How substitutions in a small helical binder play out against a bacterial SRPBCC domain-containing protein

The target is an SRPBCC domain-containing protein from bacteria, and the chain used here may be only one domain of it. The binder is a 92-residue minibinder. All structures and outcomes here are computed: a structure prediction model judges each change in binding, and nothing is measured in the lab.

Target sequence: MVTIRPTPLGAAMKQYAASTSINAPVERIWAILTDGSTWTDWNPTVVKFEGTIAEGETVKVYPAINPKRAFPVKVRHMHAPRVMVWEGGMPLGLFRGTRTFELNGSDSGGVEFAMREVYSGPLSPLIGRSIPNLQPEFEKFAAALKARAEAG

Starting design: DKLEEMMEKFAEEALAILKKFIDKKFPNLSEEEKKEALKELKDAIDEVMEEVKEKKKDDDDDDDEDLFYDFVFEVFDKIWEVLQRIYNKYLQ

A model of the two together, with the target as the first chain:
């Protein structure tokens, strides 16, 4: 059950978000997060990963929830060791998925990892209610990244 | 059946959204060109729907929900392909 509240400025947007506190150096978390070649070793939400996570590159993600399909996303706005943004979707603003990964220091020590995804464009309300709910996948991702980073 | 109903409802809503999108983003297309673009989109969606229906006949173990997600993702790819071609042909 999710109550959808449309935005006052346009088509309704769907969001997923997860965050967790990770007790590891930020550079270690970033290295794990951005090394796509090892994602299938620790990340139960991805069954296959192709490409290099670097500014301007397109990577292909095969999610566990839909393992037969590659999801191509472009890596944008990558500022190590703090933030990177992935963008996918359709041209001309019909549909866009924006996934943001952030690492921030916290007042209590450690590193706060946050991951969110926003869908936008006129097709996004239909797509958003017609695909699997990704909130559990985001929570698994965050927990798995934490476990991997803290094990070292 | 339930899967067919879900696919038909999705297709109807998608085409309505696509019509408004084409009217807004391609204002210089003639009404005939807009109708042709929408027919191409409808035909592509219908083709995916038929493919999913055939898949269900061949594999009774597949969940209708999983087949519906396959349909949605494949329609996404077809819409992308058609819109890229329209953009390249008509606007830039």
């Amino acid at each position: 059950m999710v109550t959808i509240r449309p935005t006052p400025l346009g088509a309704a947007m769907k969001q997923y978000a997860a965050s967790t506190s990770i007790n590891a150096p930020v550079e270690r978390i970033w290295a794990i997060l951005t090394d796509g070649s090892t994602w299938t070793d620790w990340n139960p939400t991805v069954v296959k990963f192709e490409g290099t996570i670097a500014e301007g590159e397109t990577v292909k993600v095969y999610p566990a929830i839909n393992p037969k399909r590659a999801f191509p996303v472009k890596v944008r706005h990558m500022h190590a060791p703090r933030v990177m943004v992935w963008e996918g979707g359709m041209p001309l603003g019909l549909f866009r998925g924006t996934r943001t990964f952030e690492l921030n220091g916290s007042d209590s020590g450690g590193v706060e990892f946050a991951m969110r995804e926003v869908y936008s464009g006129p097709l996004s309300p239909l797509i958003g209610r017609s695909i699997p709910n990704l909130q559990p996948e985001f929570e698994k991702f965050a927990a798995a990244l934490k476990a991997r980073a803290e094990a070292g | 059946d339930k899967l067919e109903e879900m696919m038909e409802k999705f297709a109807e809503e998608a085409l309505a959204i696509l019509k408004k999108f084409i009217d807004k983003k391609f204002p210089n297309l003639s009404e005939e060109e807009k109708k042709e673009a929408l027919k191409e989109l409808k035909d592509a969606i219908d083709e995916v729907m038929e493919e999913v229906k055939e898949k269900k006949k061949d594999d009774d173990d597949d969940d209708d929900e999983d087949l519906f997600y396959d349909f949605v993702f494949e329609v996404f790819d077809k819409i992308w392909e058609v819109l890229q071609r329209i953009y390249n042909k008509y606007l830039q």

How does the starting design sit on the target? In the model, its first and third helices and the loop after the first helix supply the contacts. From helix 1, Phe10, Glu13 and Ile17 meet the target's helix around Leu123, Leu126 and Ser130, while Leu18 and Phe21 reach the target's loop residues Leu92 and Leu94. Phe26, in the loop, also touches target Leu92. From helix 3, Phe68, Tyr69, Val72 and Phe73 cover target Ser130, Ile131, Pro132 and Phe71, and Phe76 and Ile79 meet target Met90. Charge pairs frame this greasy surface: binder Glu13 with target Arg129, and binder Glu74 and Asp77 with target Arg69. Each step below changes the best design so far, called the parent.

Is the E8N variant worth pursuing for binding?
Result: Not for predicted binding, which is about unchanged, so the parent stays. Glu8 is on helix 1 and has no steady contact with the target; Asn8 has none either. Swapping a charged side chain for a neutral one probably matters little where nothing on the target is in reach.

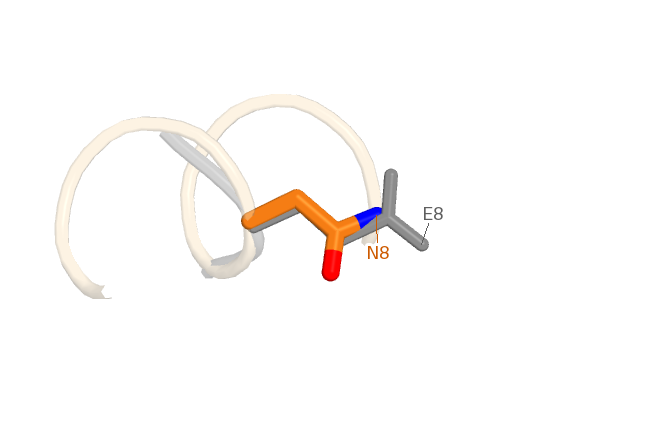
Close-up of E8N, with the old side chain gray, the new one orange and the target's residues blue; no target residue is close enough to be drawn. Throughout, dashed lines are the polar contacts of just the one model drawn; some don't hold up in repeat predictions, and the text doesn't count them.

True or false: F26I + Y69F makes the binder a weaker binder of the target.
Result: False; its predicted binding barely shifts, and the parent is kept. Ile26 still touches target Leu92, and Phe69, on helix 3, still covers target Ser130, Ile131 and Pro132. Both substitutions keep a greasy side chain in place, and Tyr69's hydroxyl seems dispensable here.

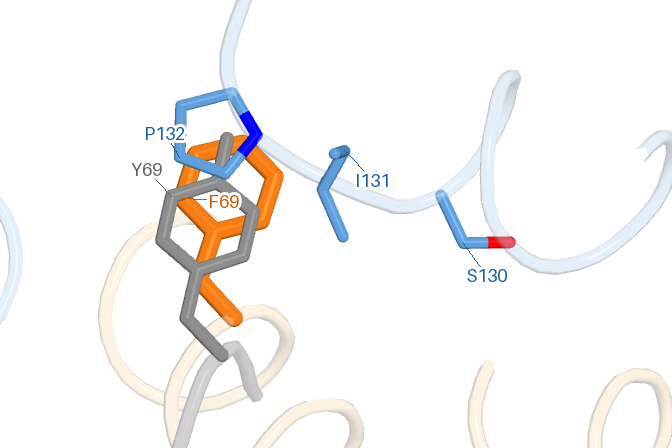
Close-up of Y69F beside target Ser130, Ile131 and Pro132.

Could Y69W + W80L cost the binder some of its grip on the target?
Result: Yes, the modelled grip loosens, and the parent stays. Trp69 keeps only target Pro132, losing Ser130 and Ile131. Leu80, also on helix 3, actually gains contact with target Met90 and Pro91, where Trp80 makes only faint contact with Gly89 and Pro91. The bulkier Trp69 may fit poorly, but the pair is not separated.

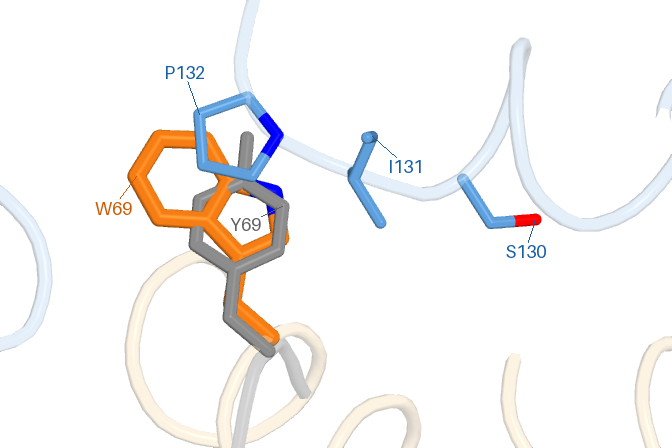
Close-up of Y69W beside target Ser130, Ile131 and Pro132.

Is the E74H variant worth pursuing for binding?
Result: Not for binding; the prediction is about unchanged, and the parent stands. Glu74, on helix 3, forms a salt bridge with target Arg69. His74 replaces it with a hydrogen bond and direct contact to the same arginine. A polar ring can apparently stand in for the negative charge here, perhaps helped by Asp77, which also pairs with Arg69 in the parent.

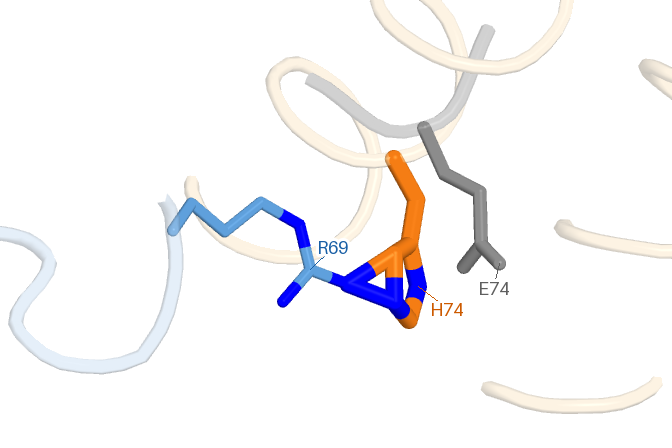
Close-up of E74H beside target Arg69.

True or false: F76L makes the binder a weaker binder of the target.
Result: False; its computed binding hardly moves, and the parent is retained. Phe76, on helix 3, touches target Gly89, Met90 and Phe95, whereas Leu76 turns up against target Ile127 instead. One greasy contact set replaces another, which may be why the smaller side chain costs nothing noticeable.

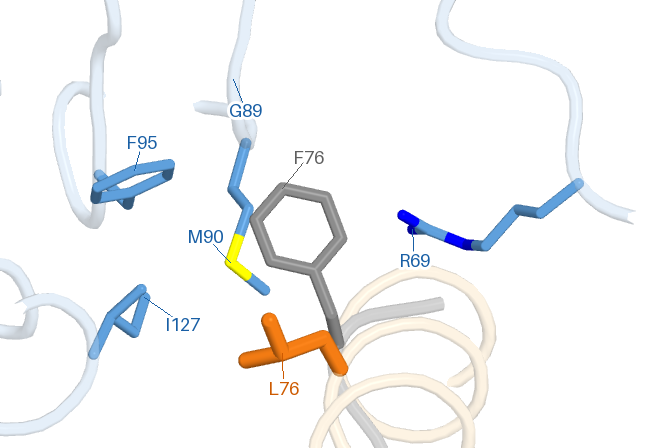
Close-up of F76L with target Arg69, Gly89, Met90, Phe95 and Ile127.

Could E13L cost the binder some of its grip on the target?
Result: Yes, the predicted grip loosens by a large margin, so the parent stays. Glu13, on helix 1, touches target Leu126 and forms a salt bridge with target Arg129. Leu13 keeps the first contact but cannot make the second. Leaving the arginine without its opposite charge is the likely cost.

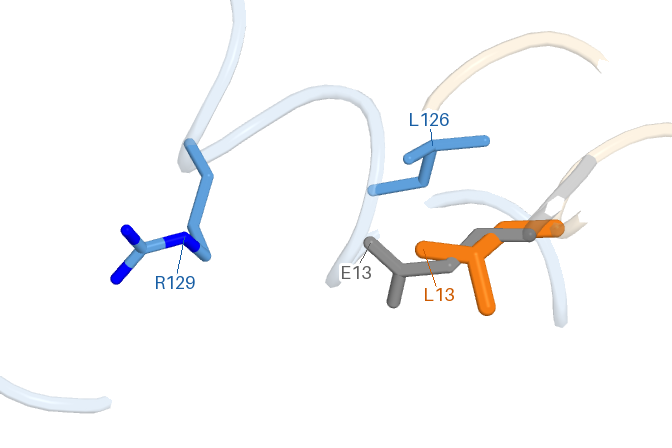
Close-up of E13L beside target Leu126 and Arg129.

Is the I79A variant worth pursuing for binding?
Result: No, it is predicted to bind worse, and the parent is kept. Ile79, on helix 3, sits against target Met90; Ala79 scarcely reaches it. The short alanine probably leaves greasy surface uncovered.

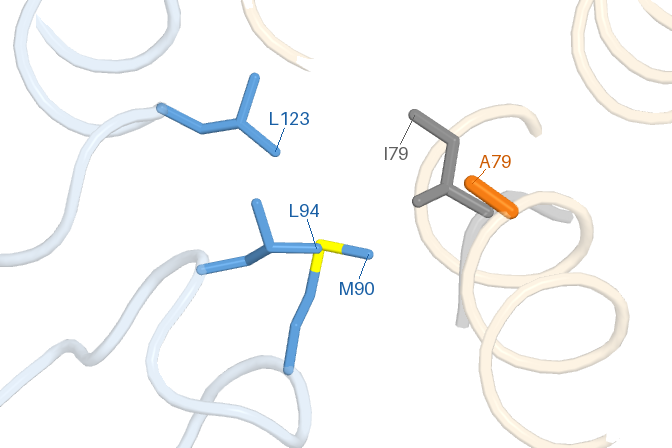
Close-up of I79A near target Met90, Leu94 and Leu123.

True or false: V72Y makes the binder a weaker binder of the target.
Result: True, it becomes much weaker in the prediction, and the parent stays. Val72, on helix 3, touches target Ser130. Tyr72 touches more, adding target Ile127 and Ile131, yet Tyr69 loses Ser130 and Phe73 loses Ile131. The large ring perhaps crowds its neighbors, so extra contacts at one position need not help the whole.

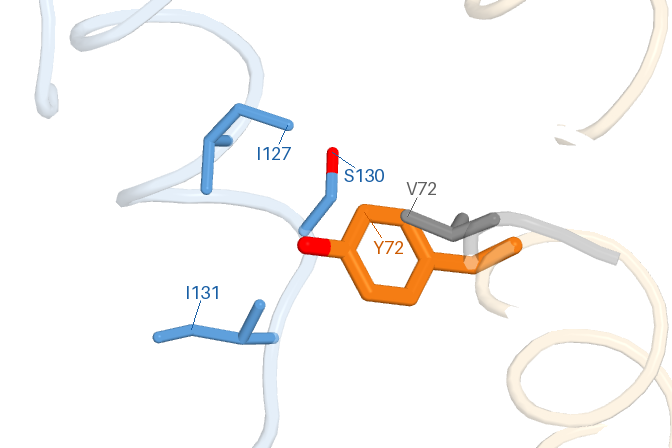
Close-up of V72Y beside target Ile127, Ser130 and Ile131.

Could L83I cost the binder some of its grip on the target?
Result: No, the modelled grip tightens, and L83I joins the parent. Leu83, near the end of helix 3, only grazes target Leu94, while Ile83 settles against target Pro91. Nearby, Phe76 gains target Ile127 but loses Gly89, and Ile79 gains Leu123. Leucine and isoleucine are equally greasy and equal in size, so side-chain shape may be what counts.

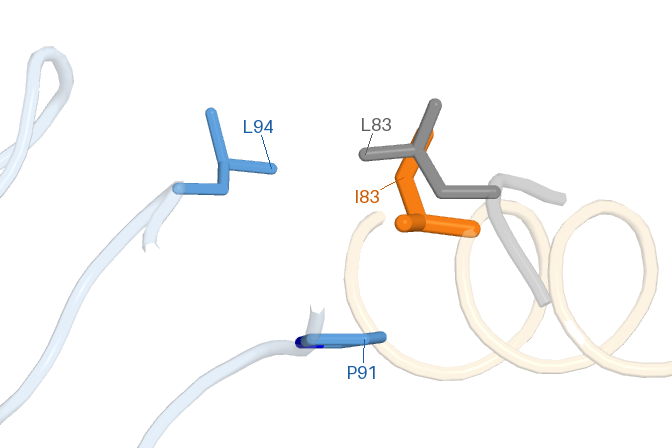
Close-up of L83I beside target Pro91 and Leu94.

Is the F73Q variant worth pursuing for binding?
Result: No, it is predicted to bind worse, and the parent with Ile83 stays. Phe73, on helix 3, reaches target Asn66, Arg69, Phe71, Ile131 and Pro132; Gln73 keeps only Arg69. Tyr69 also loses target Ser130. A polar side chain is probably a poor replacement for an aromatic ring on this largely greasy patch.

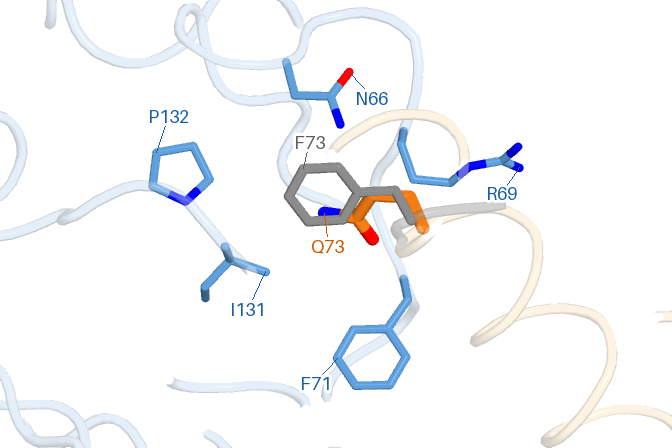
Close-up of F73Q with target Asn66, Arg69, Phe71, Ile131 and Pro132.

True or false: K25N + I79K makes the binder a weaker binder of the target.
Result: True, it becomes far weaker by prediction, and the parent stands. Asn25, at the end of helix 1, drops Lys25's contact with target Leu92. Lys79 still touches target Met90 but loses Leu123. A charge placed among greasy residues is a plausible cause, though the two substitutions are not told apart.

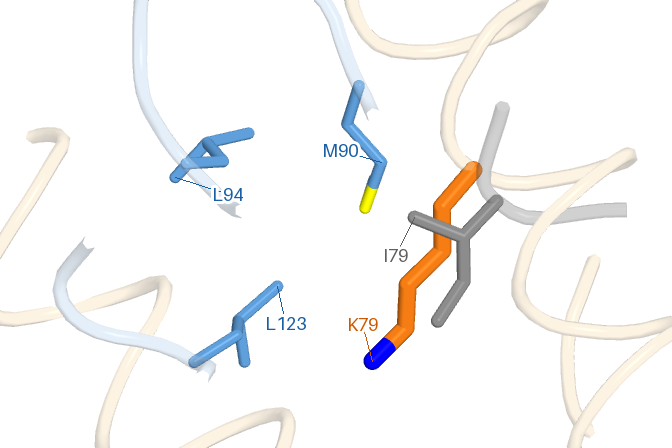
Close-up of I79K near target Met90, Leu94 and Leu123.

Could K25F cost the binder some of its grip on the target?
Result: No, the predicted grip stays about as before, and the parent is unchanged. Phe25 touches target Leu92 just as Lys25 does. Small gains and losses elsewhere, including Trp80's lost hydrogen bond to the backbone of target Gly89, show no clear net effect. The added aromatic ring seems to bring no benefit.

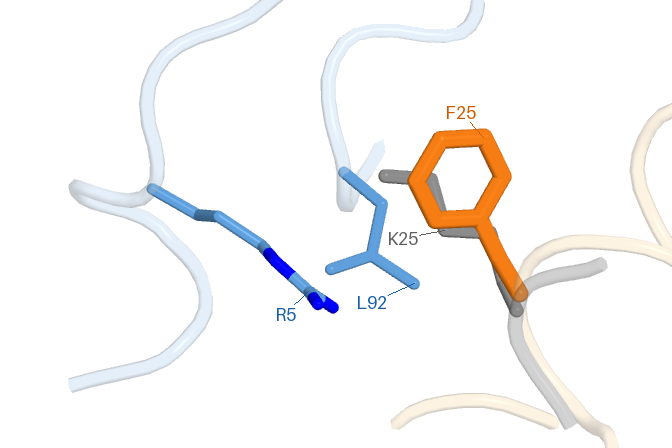
Close-up of K25F near target Arg5 and Leu92.

Is the F21I variant worth pursuing for binding?
Result: No, it is predicted to bind far worse, so the parent stays. Phe21, on helix 1, covers target Leu92 and Leu94. Ile21 keeps Leu94 and gains Pro122 but loses Leu92, while Leu18 and Lys25 each lose their own contact with this loop. The smaller, non-aromatic side chain probably fills the space less well.

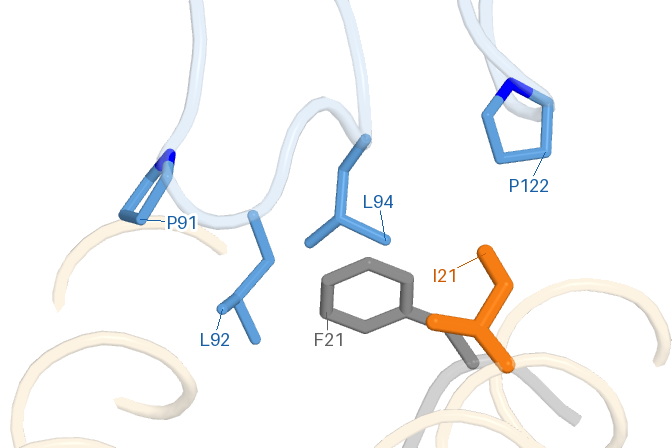
Close-up of F21I with target Pro91, Leu92, Leu94 and Pro122.

True or false: F21Y + F73V makes the binder a weaker binder of the target.
Result: True, it becomes weaker in the model, and the parent is kept. Tyr21 still touches target Leu94 and hydrogen-bonds to the backbone of target Leu92. Val73, however, keeps only Arg69 of Phe73's five target neighbors. Valine's small size is a likely part of the loss, but the pair leaves each share unknown.

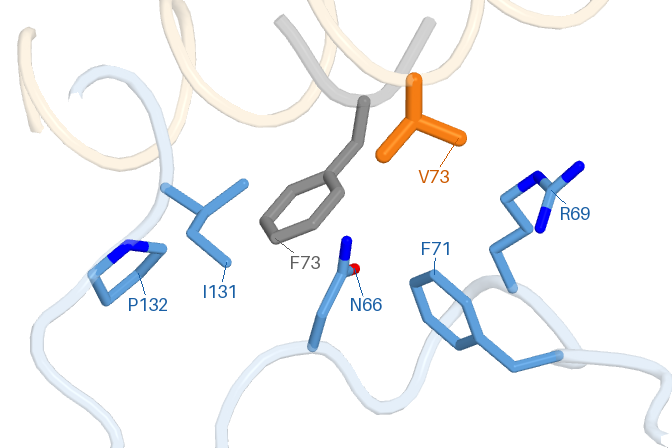
Close-up of F73V with target Asn66, Arg69, Phe71, Ile131 and Pro132.

Could F10L + F73Q cost the binder some of its grip on the target?
Result: Yes, the computed grip loosens greatly, and the parent stays. Leu10, on helix 1, barely meets target Leu126 and loses Ser130, while Gln73 again keeps only target Arg69. F73Q alone is predicted to be worse, but less severely, so losing Phe10's ring probably adds to the damage.

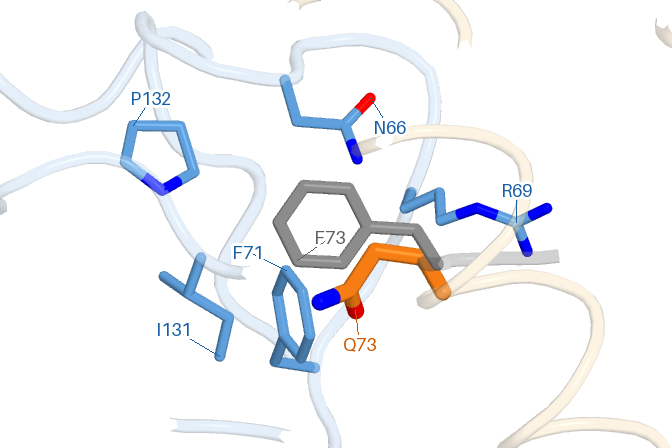
Close-up of F73Q, from the pair with F10L, with target Asn66, Arg69, Phe71, Ile131 and Pro132.

Is the F76M + W80S variant worth pursuing for binding?
Result: Yes, it is predicted to bind better, and both substitutions join Ile83 in the parent. Met76 keeps Phe76's contacts with target Met90, Phe95 and Ile127. Ser80 gives up Trp80's hydrogen bond to the backbone of target Gly89 and its contact with Met90, touching Pro91 instead. Ile83 gains Leu92, while Ile79 loses Leu123. These contacts do not clearly explain the gain, nor show which substitution brings it.

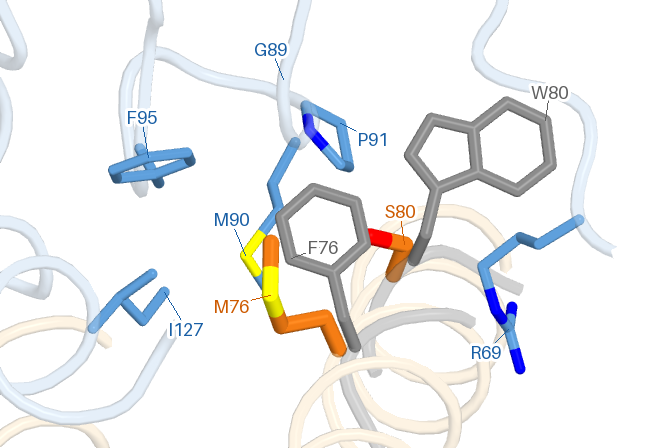
Close-up of F76M + W80S with target Arg69, Gly89, Met90, Pro91, Phe95 and Ile127.

True or false: K25S makes the binder a weaker binder of the target.
Result: False; its predicted binding is about the same, and the parent stays. Ser25 is too short to keep Lys25's contact with target Leu92, while Ile83 gains target Leu94. The lysine's contact seems to contribute little.

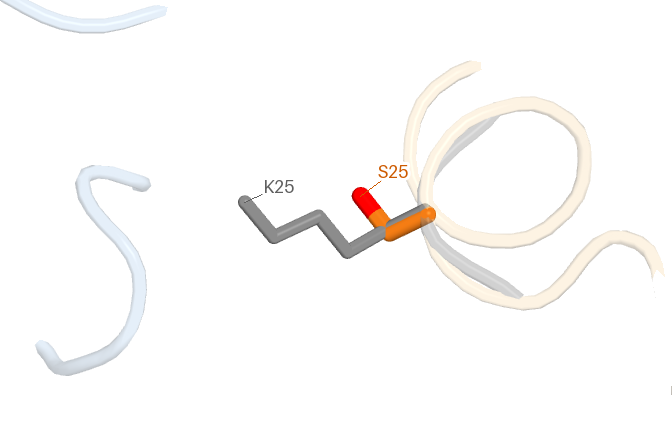
Close-up of K25S, with the old binder laid onto the new pose; no target residue is close enough to be drawn.

Which design stands at the end? It is the starting design with L83I, F76M and W80S, predicted to bind far better than the start, with a confidently modelled interface.

Final design: DKLEEMMEKFAEEALAILKKFIDKKFPNLSEEEKKEALKELKDAIDEVMEEVKEKKKDDDDDDDEDLFYDFVFEVMDKISEVIQRIYNKYLQ

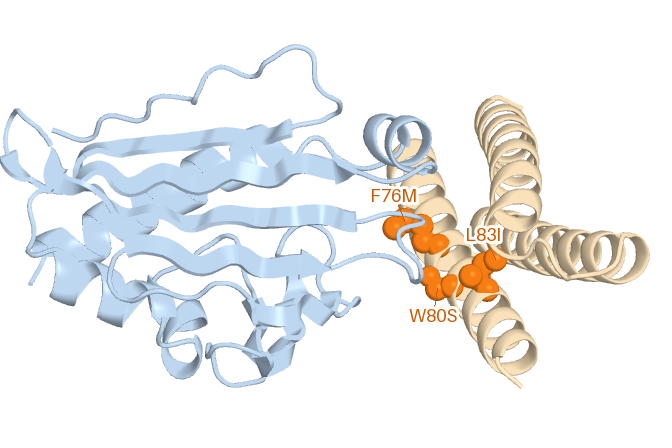
The whole final complex, with the target pale blue, the binder pale orange and the side chains that differ from the start as orange spheres.

What does this target want from a binder? The predictions favor a greasy surface with well-placed charges. Phe73 should stay a large aromatic: glutamine there is worse alone, and valine appears in a losing pair. Phe21 also suits its place, since isoleucine is far worse; tyrosine is tried only in that same losing pair. Phe10 looks valuable, though its change is never tested alone. Position 79 needs a greasy side chain longer than alanine, and lysine there belongs to a much weaker pair. Position 72 favors compact valine over tyrosine, and position 83 favors isoleucine over leucine.

Among the charges, Glu13 opposite target Arg129 is the one to protect. Position 74, facing target Arg69, accepts glutamate or histidine. Position 69 tolerates tyrosine or phenylalanine, while tryptophan appears only in a losing pair. Position 76 accepts phenylalanine or leucine, and methionine does well alongside Ser80. Positions 8 and 25 look forgiving. The main things to avoid are removing Glu13's charge, shrinking or polarizing the greasy core, and adding bulk at position 72.